# Minibinder design review: a TrmB N-terminal domain-containing protein

Target, a transcription regulator TrmB N-terminal domain-containing protein: MIYRYVHTIIVIKRNCIGDIEKILKEGKDPAEVLNVILRFLNFKPTEIKIYNILLKSSLTIKQIEKQLNLSERTIRKYIKRLEQEGFINKRVKQGKRLKYIYNAVPIQEVWKNAKNEIQKILDEITKTLERKDVAF

Starting binder: QSLAEAAARALMFLFERLEEVLREEEDEDDDDDDEERGRRRRRRRALIRLGRAAMRAFIDALDEFFERNQ

Predicted structure:
């Protein structure tokens, strides 16, 4: 049971690393490398798409809704996670009403945050495999 | 062939070897003797140590990659 779970995680993570190797070999686009790193960290394709849209433009929730044709609830859920992980910022737009505009944190800064999370995933895998040695 | 590319290859190789050991451990039964199980556990722990070093090298190489492409 536990070996099958960890084995599945390791296969998924290895596949991500293989995709990074391929990108580095073919084009070395930093944004493409980072997108695979976000997959490694278990971000959903739509969350990654939102991040990439915000790299290009600063947008409100309504503007993101329009571009992706997704519900406001779904976008607010993904925005909340992206903000909590430090991948996007919000700021108050000038005006009479409080309105947030969102932008992506630059890819180099996101990488600095992401490498700590990669290390946590590896530590969890290691700890799980070490627990198996102790557990009967 | 960049440092990051080479480090990614090394890490994939070690993950593949670890996957093999985990499959062998999943297939263990009560008939396997203690020496066989012990060898598999020692190999797994060695692969984990090498994998952590390879991951550190990979992360360091990506640091350089993202630094260069600011």
């Amino acid at each position: 049971m536990i070996y099958r779970y960890v084995h599945t995680i390791i296969v998924i993570k290895r596949n991500c690393i293989g995709d990074i190797e391929k990108i580095l070999k073919e084009g070395k686009d930093p944004a493409e490398v980072l997108n695979v790193i976000l997959r490694f960290l278990n971000f959903k394709p739509t969350e990654i798409k939102i991040y990439n849209i915000l790299l290009k433009s600063s947008l409100t929730i309504k503007q993101i809704e329009k571009q992706l044709n997704l519900s406001e609830r779904t976008i607010r859920k993904y925005i909340k996670r992206l903000e909590q992980e430090g991948f996007i910022n919000k700021r108050v737009k000038q005006g009479k009403r409080l309105k947030y505009i969102y932008n992506a944190v630059p890819i180099q800064e996101v990488w600095k945050n992401a490498k700590n999370e990669i290390q946590k995933i590896l530590d969890e895998i290691t700890k799980t495999l070490e627990r198996k040695d102790v557990a009967f | 062939q960049s440092l990051a590319e080479a480090a990614a290859r090394a890490l994939m190789f070690l993950f593949e070897r670890l996957e093999e050991v985990l499959r062998e451990e999943e297939d263990e039964d009560d008939d396997d003797d203690d020496e066989e199980r012990g060898r598999r556990r020692r190999r797994r722990r060695a692969l984990i140590r090498l994998g952590r070093a390879a991951m550190r090298a990979f992360i360091d190489a990506l640091d350089e990659f993202f630094e260069r492409n600011q």

All structures and binding effects described here are computed predictions, not laboratory measurements.

## F58I + L62Y

For F58I + L62Y, the predicted call is much weaker binding than the starting baseline. In the binder's second helix, Phe58 lies against target Ile17 and Ile20, and Leu62 against target Trp111. The variant has no reliable placement. Losing one ring and adding a bulky, more polar one nearby may spoil this hydrophobic fit.

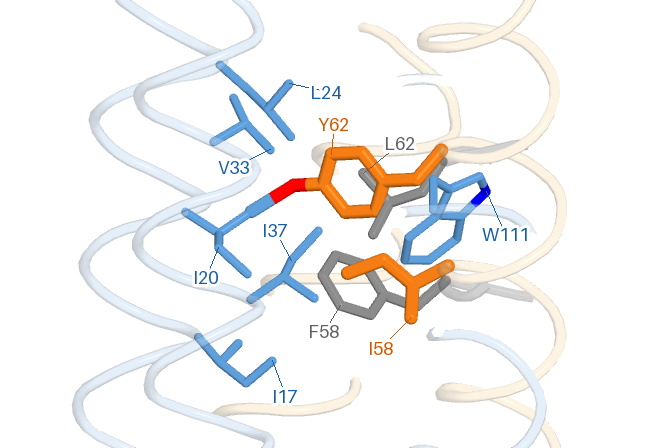
F58I and L62Y near target Ile17, Ile20 and Trp111, with old side chains gray, new ones orange and target residues blue. The close-ups each come from a single predicted structure, whose polar contacts are dashed; the discussion ignores those that don't recur across predictions.

## F58L + L62Y

Introduced into the starting binder, F58L + L62Y sharply impairs predicted binding, again leaving the pose uncertain. Leucine at binder position 58 does not rescue the design. Either the shared tyrosine is harmful, neither aliphatic residue can replace the ring, or both.

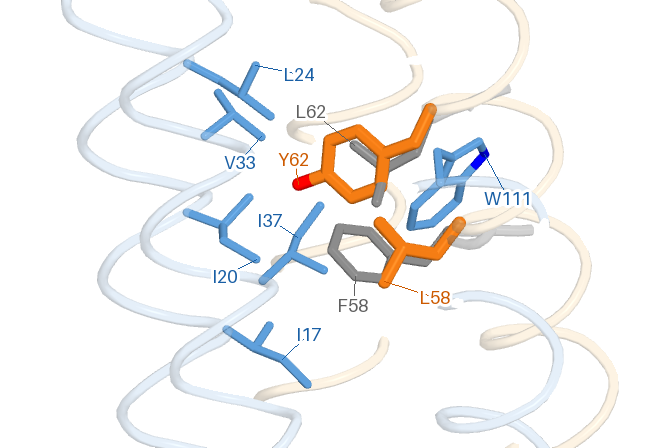
F58L and L62Y near target Ile17, Ile20 and Trp111.

## E5S + F66N + Q70R

E5S + F66N + Q70R produces a large predicted loss against the baseline, with no dependable pose. Binder Glu5 and Gln70 originally touch target Lys25 and Gln108, while Phe66 fills a hydrophobic patch of target Pro30, Val33, Leu34, Ile37 and Trp111. A small, polar asparagine there is the likeliest culprit, though it is not tested alone.

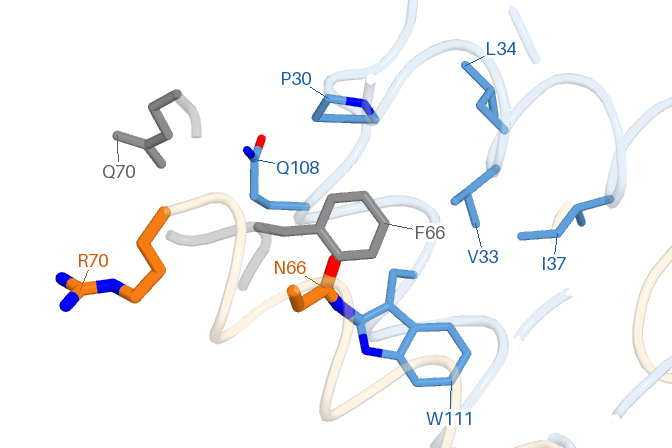
F66N and Q70R near target Pro30, Val33, Leu34, Ile37, Gln108 and Trp111.

## M12R + R23D + I48T

Predicted affinity following M12R + R23D + I48T turns out higher, making this the baseline. In the binder's first helix, Arg12 gives up methionine's contacts with target Ile17 and Gly18 but forms a salt bridge with Glu21. Binder Asp23 preserves the hydrogen bond to target His7, and Thr48 keeps Thr126 while losing Leu129. The new charge pair plausibly helps, but the swaps share the credit.

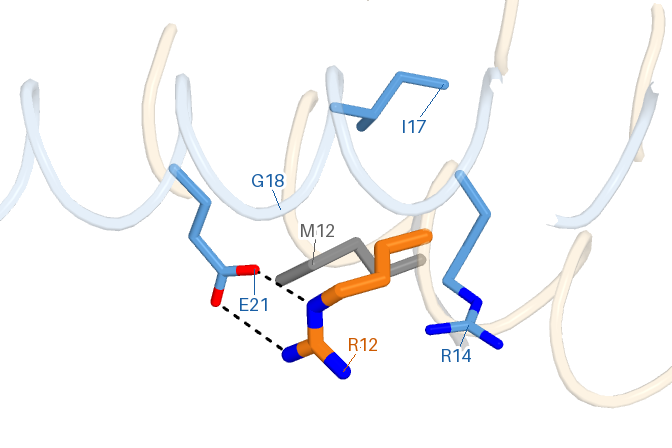
M12R near target Arg14, Ile17, Gly18 and Glu21.

## R12N + E19Y + N69V

The affinity of R12N + E19Y + N69V is estimated to be far below the baseline's. Neutral residues at binder positions 12 and 19 lose the salt bridges to target Glu21 and Arg14. Binder Val69 touches target Pro30 and Gln108, but the backbone hydrogen bond to Gln108 disappears. Nonpolar contacts gained elsewhere apparently cannot compensate.

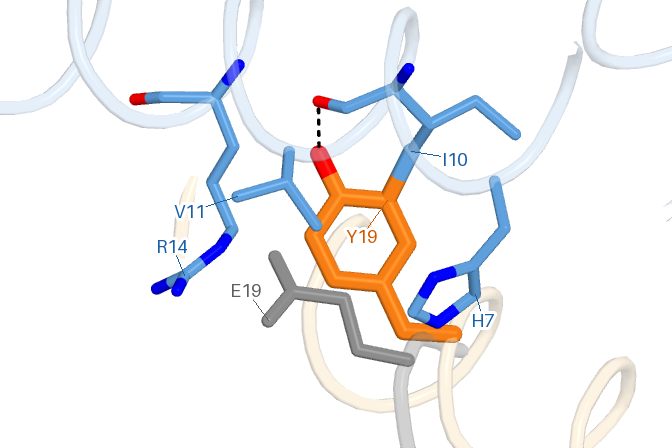
E19Y near target His7, Ile10, Val11 and Arg14.

## L11F + R41A + L62V

In predicted binding, L11F + R41A + L62V badly underperforms the baseline and cannot be placed reliably. Binder Leu11, Arg41 and Leu62 previously meet target Ile17, Asp133 and Trp111, respectively. Phenylalanine may crowd the first site, alanine removes a charge near the second, and valine may fall short of the third.

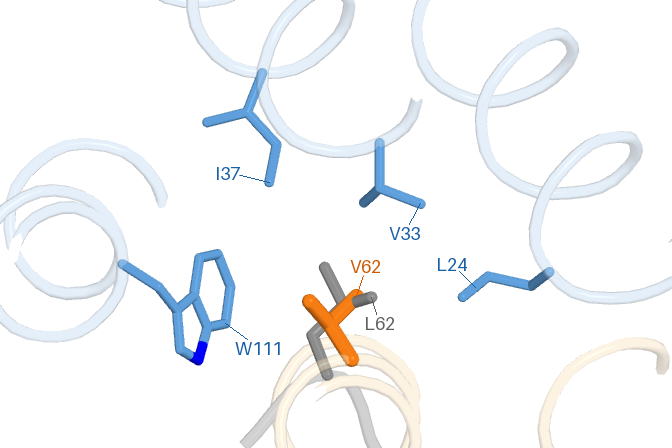
L62V near target Leu24, Val33, Ile37 and Trp111.

## A8T + F15M + M55S

The predicted call on A8T + F15M + M55S is enhanced binding, and all three swaps enter the baseline. Binder Thr8 extends alanine's contact with target Glu21 to Ile17 and Ile20. Binder Met15 leaves target Ile10 and Ile17 to lie along Lys13 and Arg14, while Ser55 still reaches Leu122. Threonine may fill its site better, although no swap is isolated.

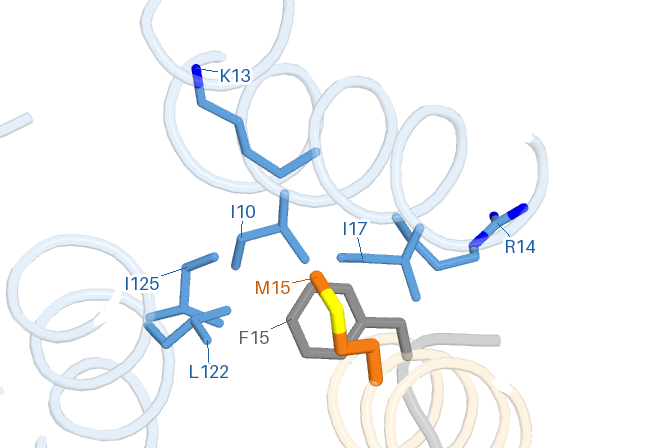
F15M near target Ile10, Lys13, Arg14 and Ile17.

## T8A + M15F + F65W

When introduced, T8A + M15F + F65W has little effect on predicted binding, so the baseline stays. Binder Ala8 retreats to target Glu21 alone, whereas Phe15 spreads across Ile10, Arg14, Ile17, Leu122 and Ile125. Binder Trp65 keeps phenylalanine's contacts with target Leu24, Pro30 and Val33. Gains and losses may cancel, and neither Thr8 nor Met15 appears indispensable.

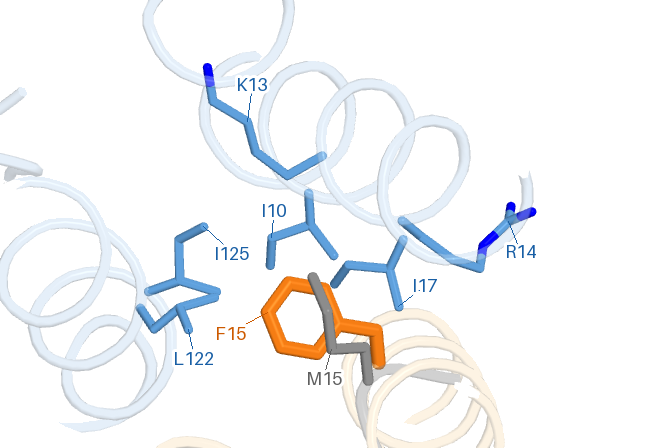
M15F near target Ile10, Arg14, Ile17, Leu122 and Ile125.

## L22I + E26K + F65I

Applied to the baseline, L22I + E26K + F65I produces a steep drop in predicted binding. Binder Lys26 replaces a salt bridge to target Arg4 with neighboring positive charges. Binder Ile65 retains only target Pro30, losing Leu24 and Val33, and position 22 shifts from target Thr128 to Tyr3 and His7. Repulsion and poorer hydrophobic coverage could both contribute.

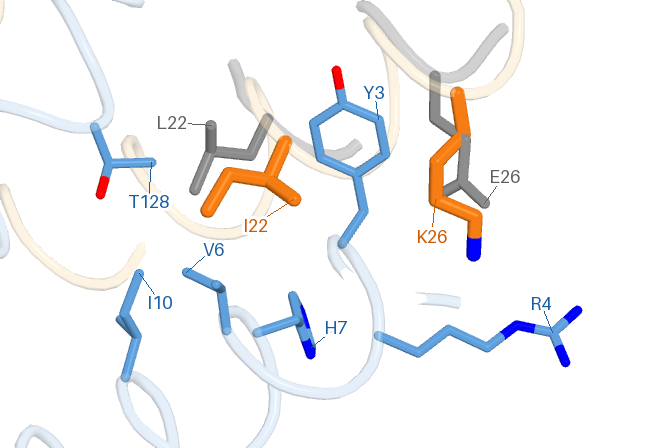
L22I and E26K near target Tyr3, Arg4, His7 and Thr128.

## A4V + E5D

Modelled affinity after A4V + E5D comes out far below the baseline's. Near the start of the first helix, binder Val4 keeps alanine's contact with target Leu24, while the shorter Asp5 only grazes Leu24 and Lys25. These modest changes hardly explain so large a loss. Both new residues form helices less readily, which might matter.

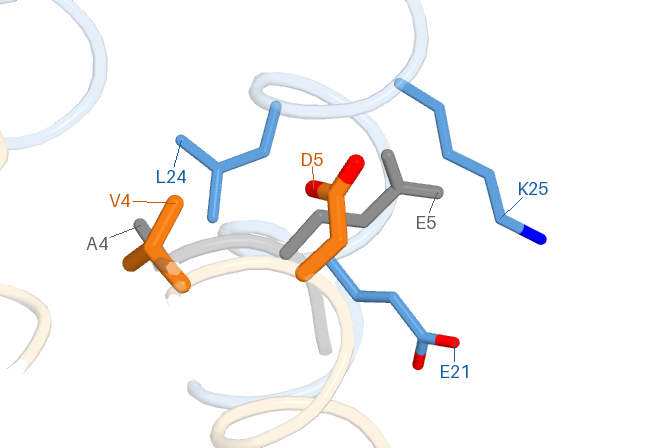
A4V and E5D near target Glu21, Leu24 and Lys25.

## T8N + R12K + E25D

T8N + R12K + E25D is estimated to bind much more weakly than the baseline. Binder Asn8 adds a hydrogen bond to the backbone of target Ile17, and Lys12 keeps the Glu21 salt bridge. However, binder Asp25 loses glutamate's bridge to target Arg131, and Glu28 loses its own. Shorter reach may contribute, as may placing a polar amide against isoleucines.

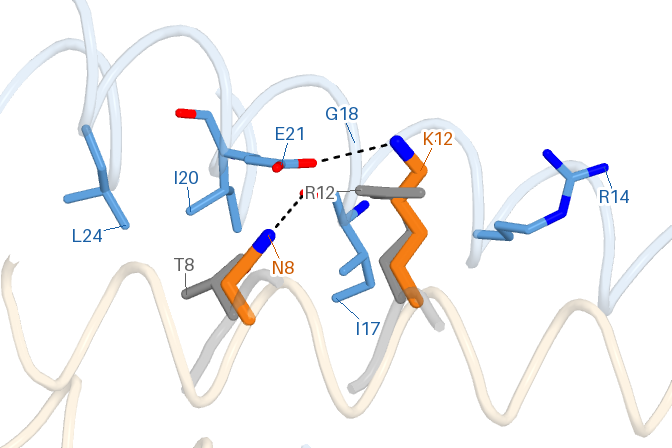
T8N and R12K near target Arg14, Ile17, Ile20 and Glu21.

## R9D + R12D + S55M

Computed binding for R9D + R12D + S55M trails the baseline by a wide margin. Binder Asp9 brings negative charge beside target Glu21, and Asp12 loses the salt bridge to it. Binder Met55 adds target Thr126 to its Leu122 contact. The two charge reversals are the more plausible cause.

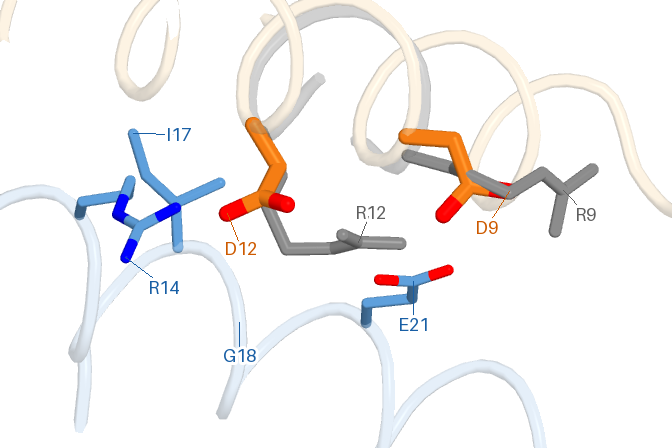
R9D and R12D near target Arg14 and Glu21.

## E25V + F58R + F65I

For E25V + F58R + F65I, the prediction is greatly reduced binding, with no trustworthy pose. The swaps remove the binder acid paired with target Arg131, put a charge where Phe58 meets target Ile17, and shrink the group covering target Leu24, Pro30 and Val33. Burying arginine on a hydrophobic surface is probably costly.

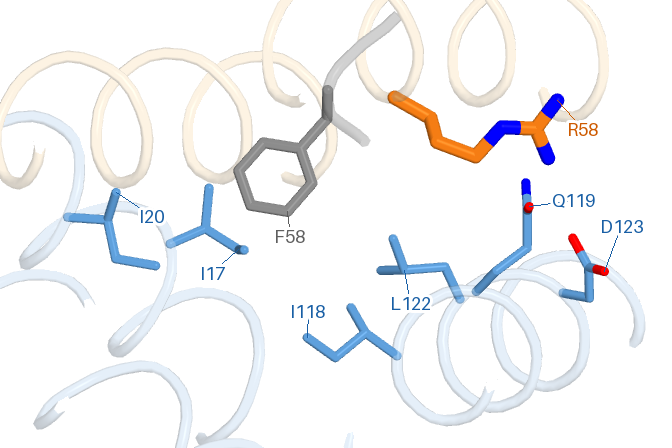
F58R, laid onto the baseline's pose, near target Ile17, Ile20, Ile118 and Leu122.

## R44Q + F58V + D63A

In this binder, R44Q + F58V + D63A severely impairs predicted binding and leaves the placement unresolved. In the baseline, binder Arg44 hydrogen-bonds to the backbone of target Leu129, Phe58 meets Ile17, and Asp63 bonds to Trp111 and pairs with Lys115. Alanine cannot supply those polar links, and valine offers much less surface than phenylalanine.

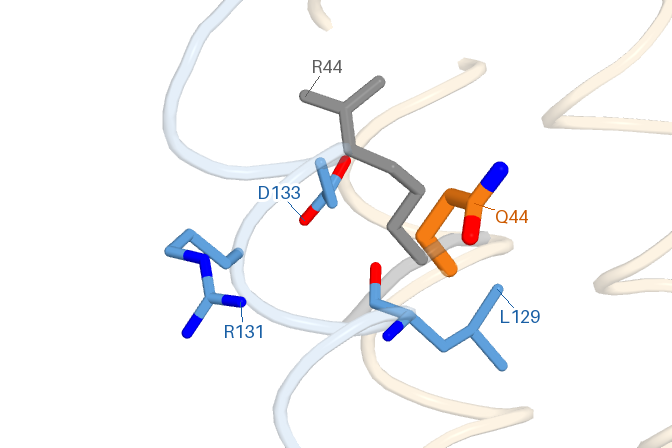
R44Q near target Leu129, Arg131 and Asp133.

## E28D + L47H

Introduced into the baseline, E28D + L47H causes a large predicted loss, and no convincing pose emerges. Binder Glu28, in the loop, originally pairs with target Arg131, while Leu47 only brushes target Leu129. Such sparse contacts leave the result largely unexplained, though histidine could disturb the binder's own packing.

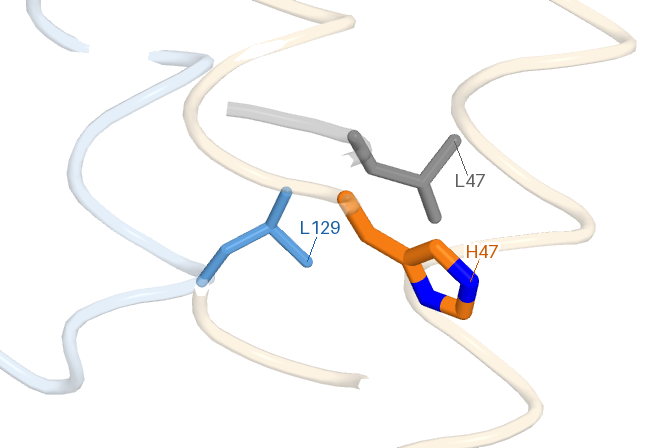
L47H, laid onto the baseline's pose, near target Leu129.

## R12M + V21A + R44K

Predicted affinity following R12M + V21A + R44K is lower than the baseline's. Binder Met12 regains target Ile17 and Gly18 but forfeits the Glu21 salt bridge. Binder Ala21 loses its contact with target Leu129, and Lys44 moves to Glu130, giving up the hydrogen bond to Leu129's backbone. Any of these losses could be responsible.

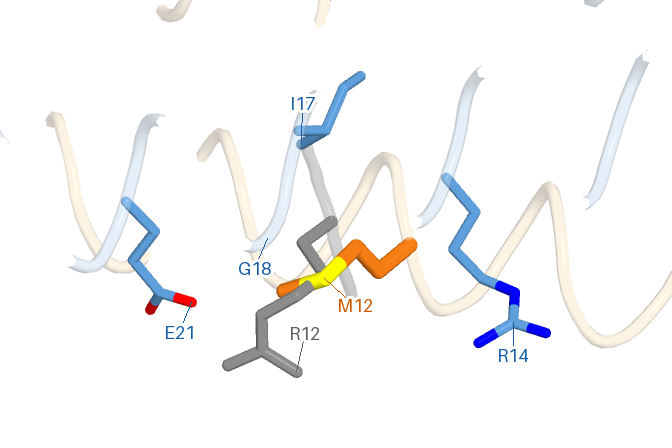
R12M near target Arg14, Ile17, Gly18 and Glu21.

## G51F + F65W

The affinity of G51F + F65W is estimated to exceed the baseline's, and both swaps are kept. Binder Gly51 scarcely reaches target Thr126, whereas Phe51 rests against Leu122 and Ile125. Binder Trp65 covers the same target Leu24, Pro30 and Val33 as before. The new hydrophobic contact at position 51 is the likelier source of the gain, though it is never tested alone.

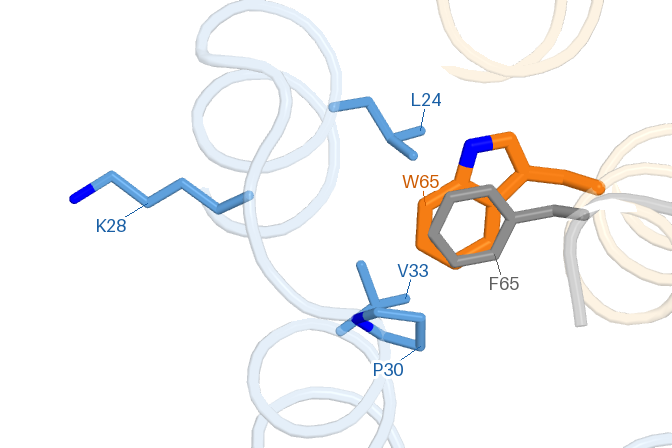
F65W near target Leu24, Lys28, Pro30 and Val33.

## What the target wants from a binder

The best design overall carries A8T + M12R + F15M + R23D + I48T + G51F + M55S + F65W and is predicted to bind far better than the start.

Final binder: QSLAEAATRALRFLMERLEEVLDEEEDEDDDDDDEERGRRRRRRRALTRLFRAASRAFIDALDEWFERNQ

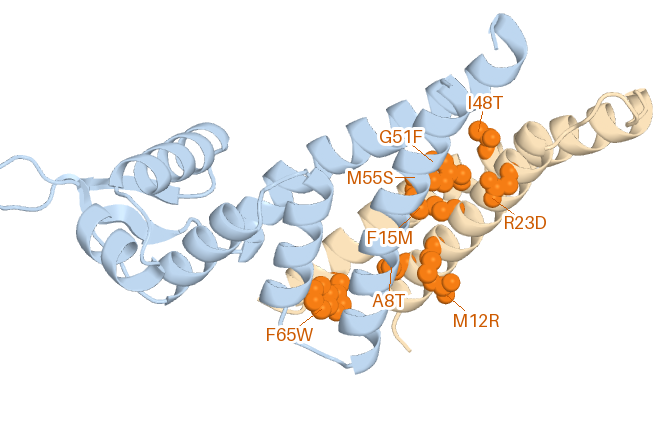
The final complex, with the target pale blue, the binder pale orange and changed side chains as orange spheres.

The predictions favor large hydrophobic groups along the binder's second helix: Phe51 against target Leu122 and Ile125, Phe58 against Ile17, Leu62 against Trp111, an aromatic at 65 over Leu24, Pro30 and Val33, and Phe66 by Ile37 and Trp111. Every design replacing binder Phe58, Leu62 or Phe66 loses its reliable pose, although each also carries other swaps.

Around this core, they favor complementary polar groups. Binder Arg12 pairs with target Glu21, Glu19 with Arg14, Glu26 with Arg4, and Asp63 with Lys115. Binder Asp23 hydrogen-bonds to target His7, and Arg44 to the backbone of Leu129. Binder positions 8 and 15 look more tolerant.

They disfavor acids facing target Glu21, a positive charge beside target Arg4, and smaller or polar replacements in the hydrophobic core. Even conservative swaps deserve caution, since every design that shortens a binder glutamate to aspartate fares much worse in the predictions.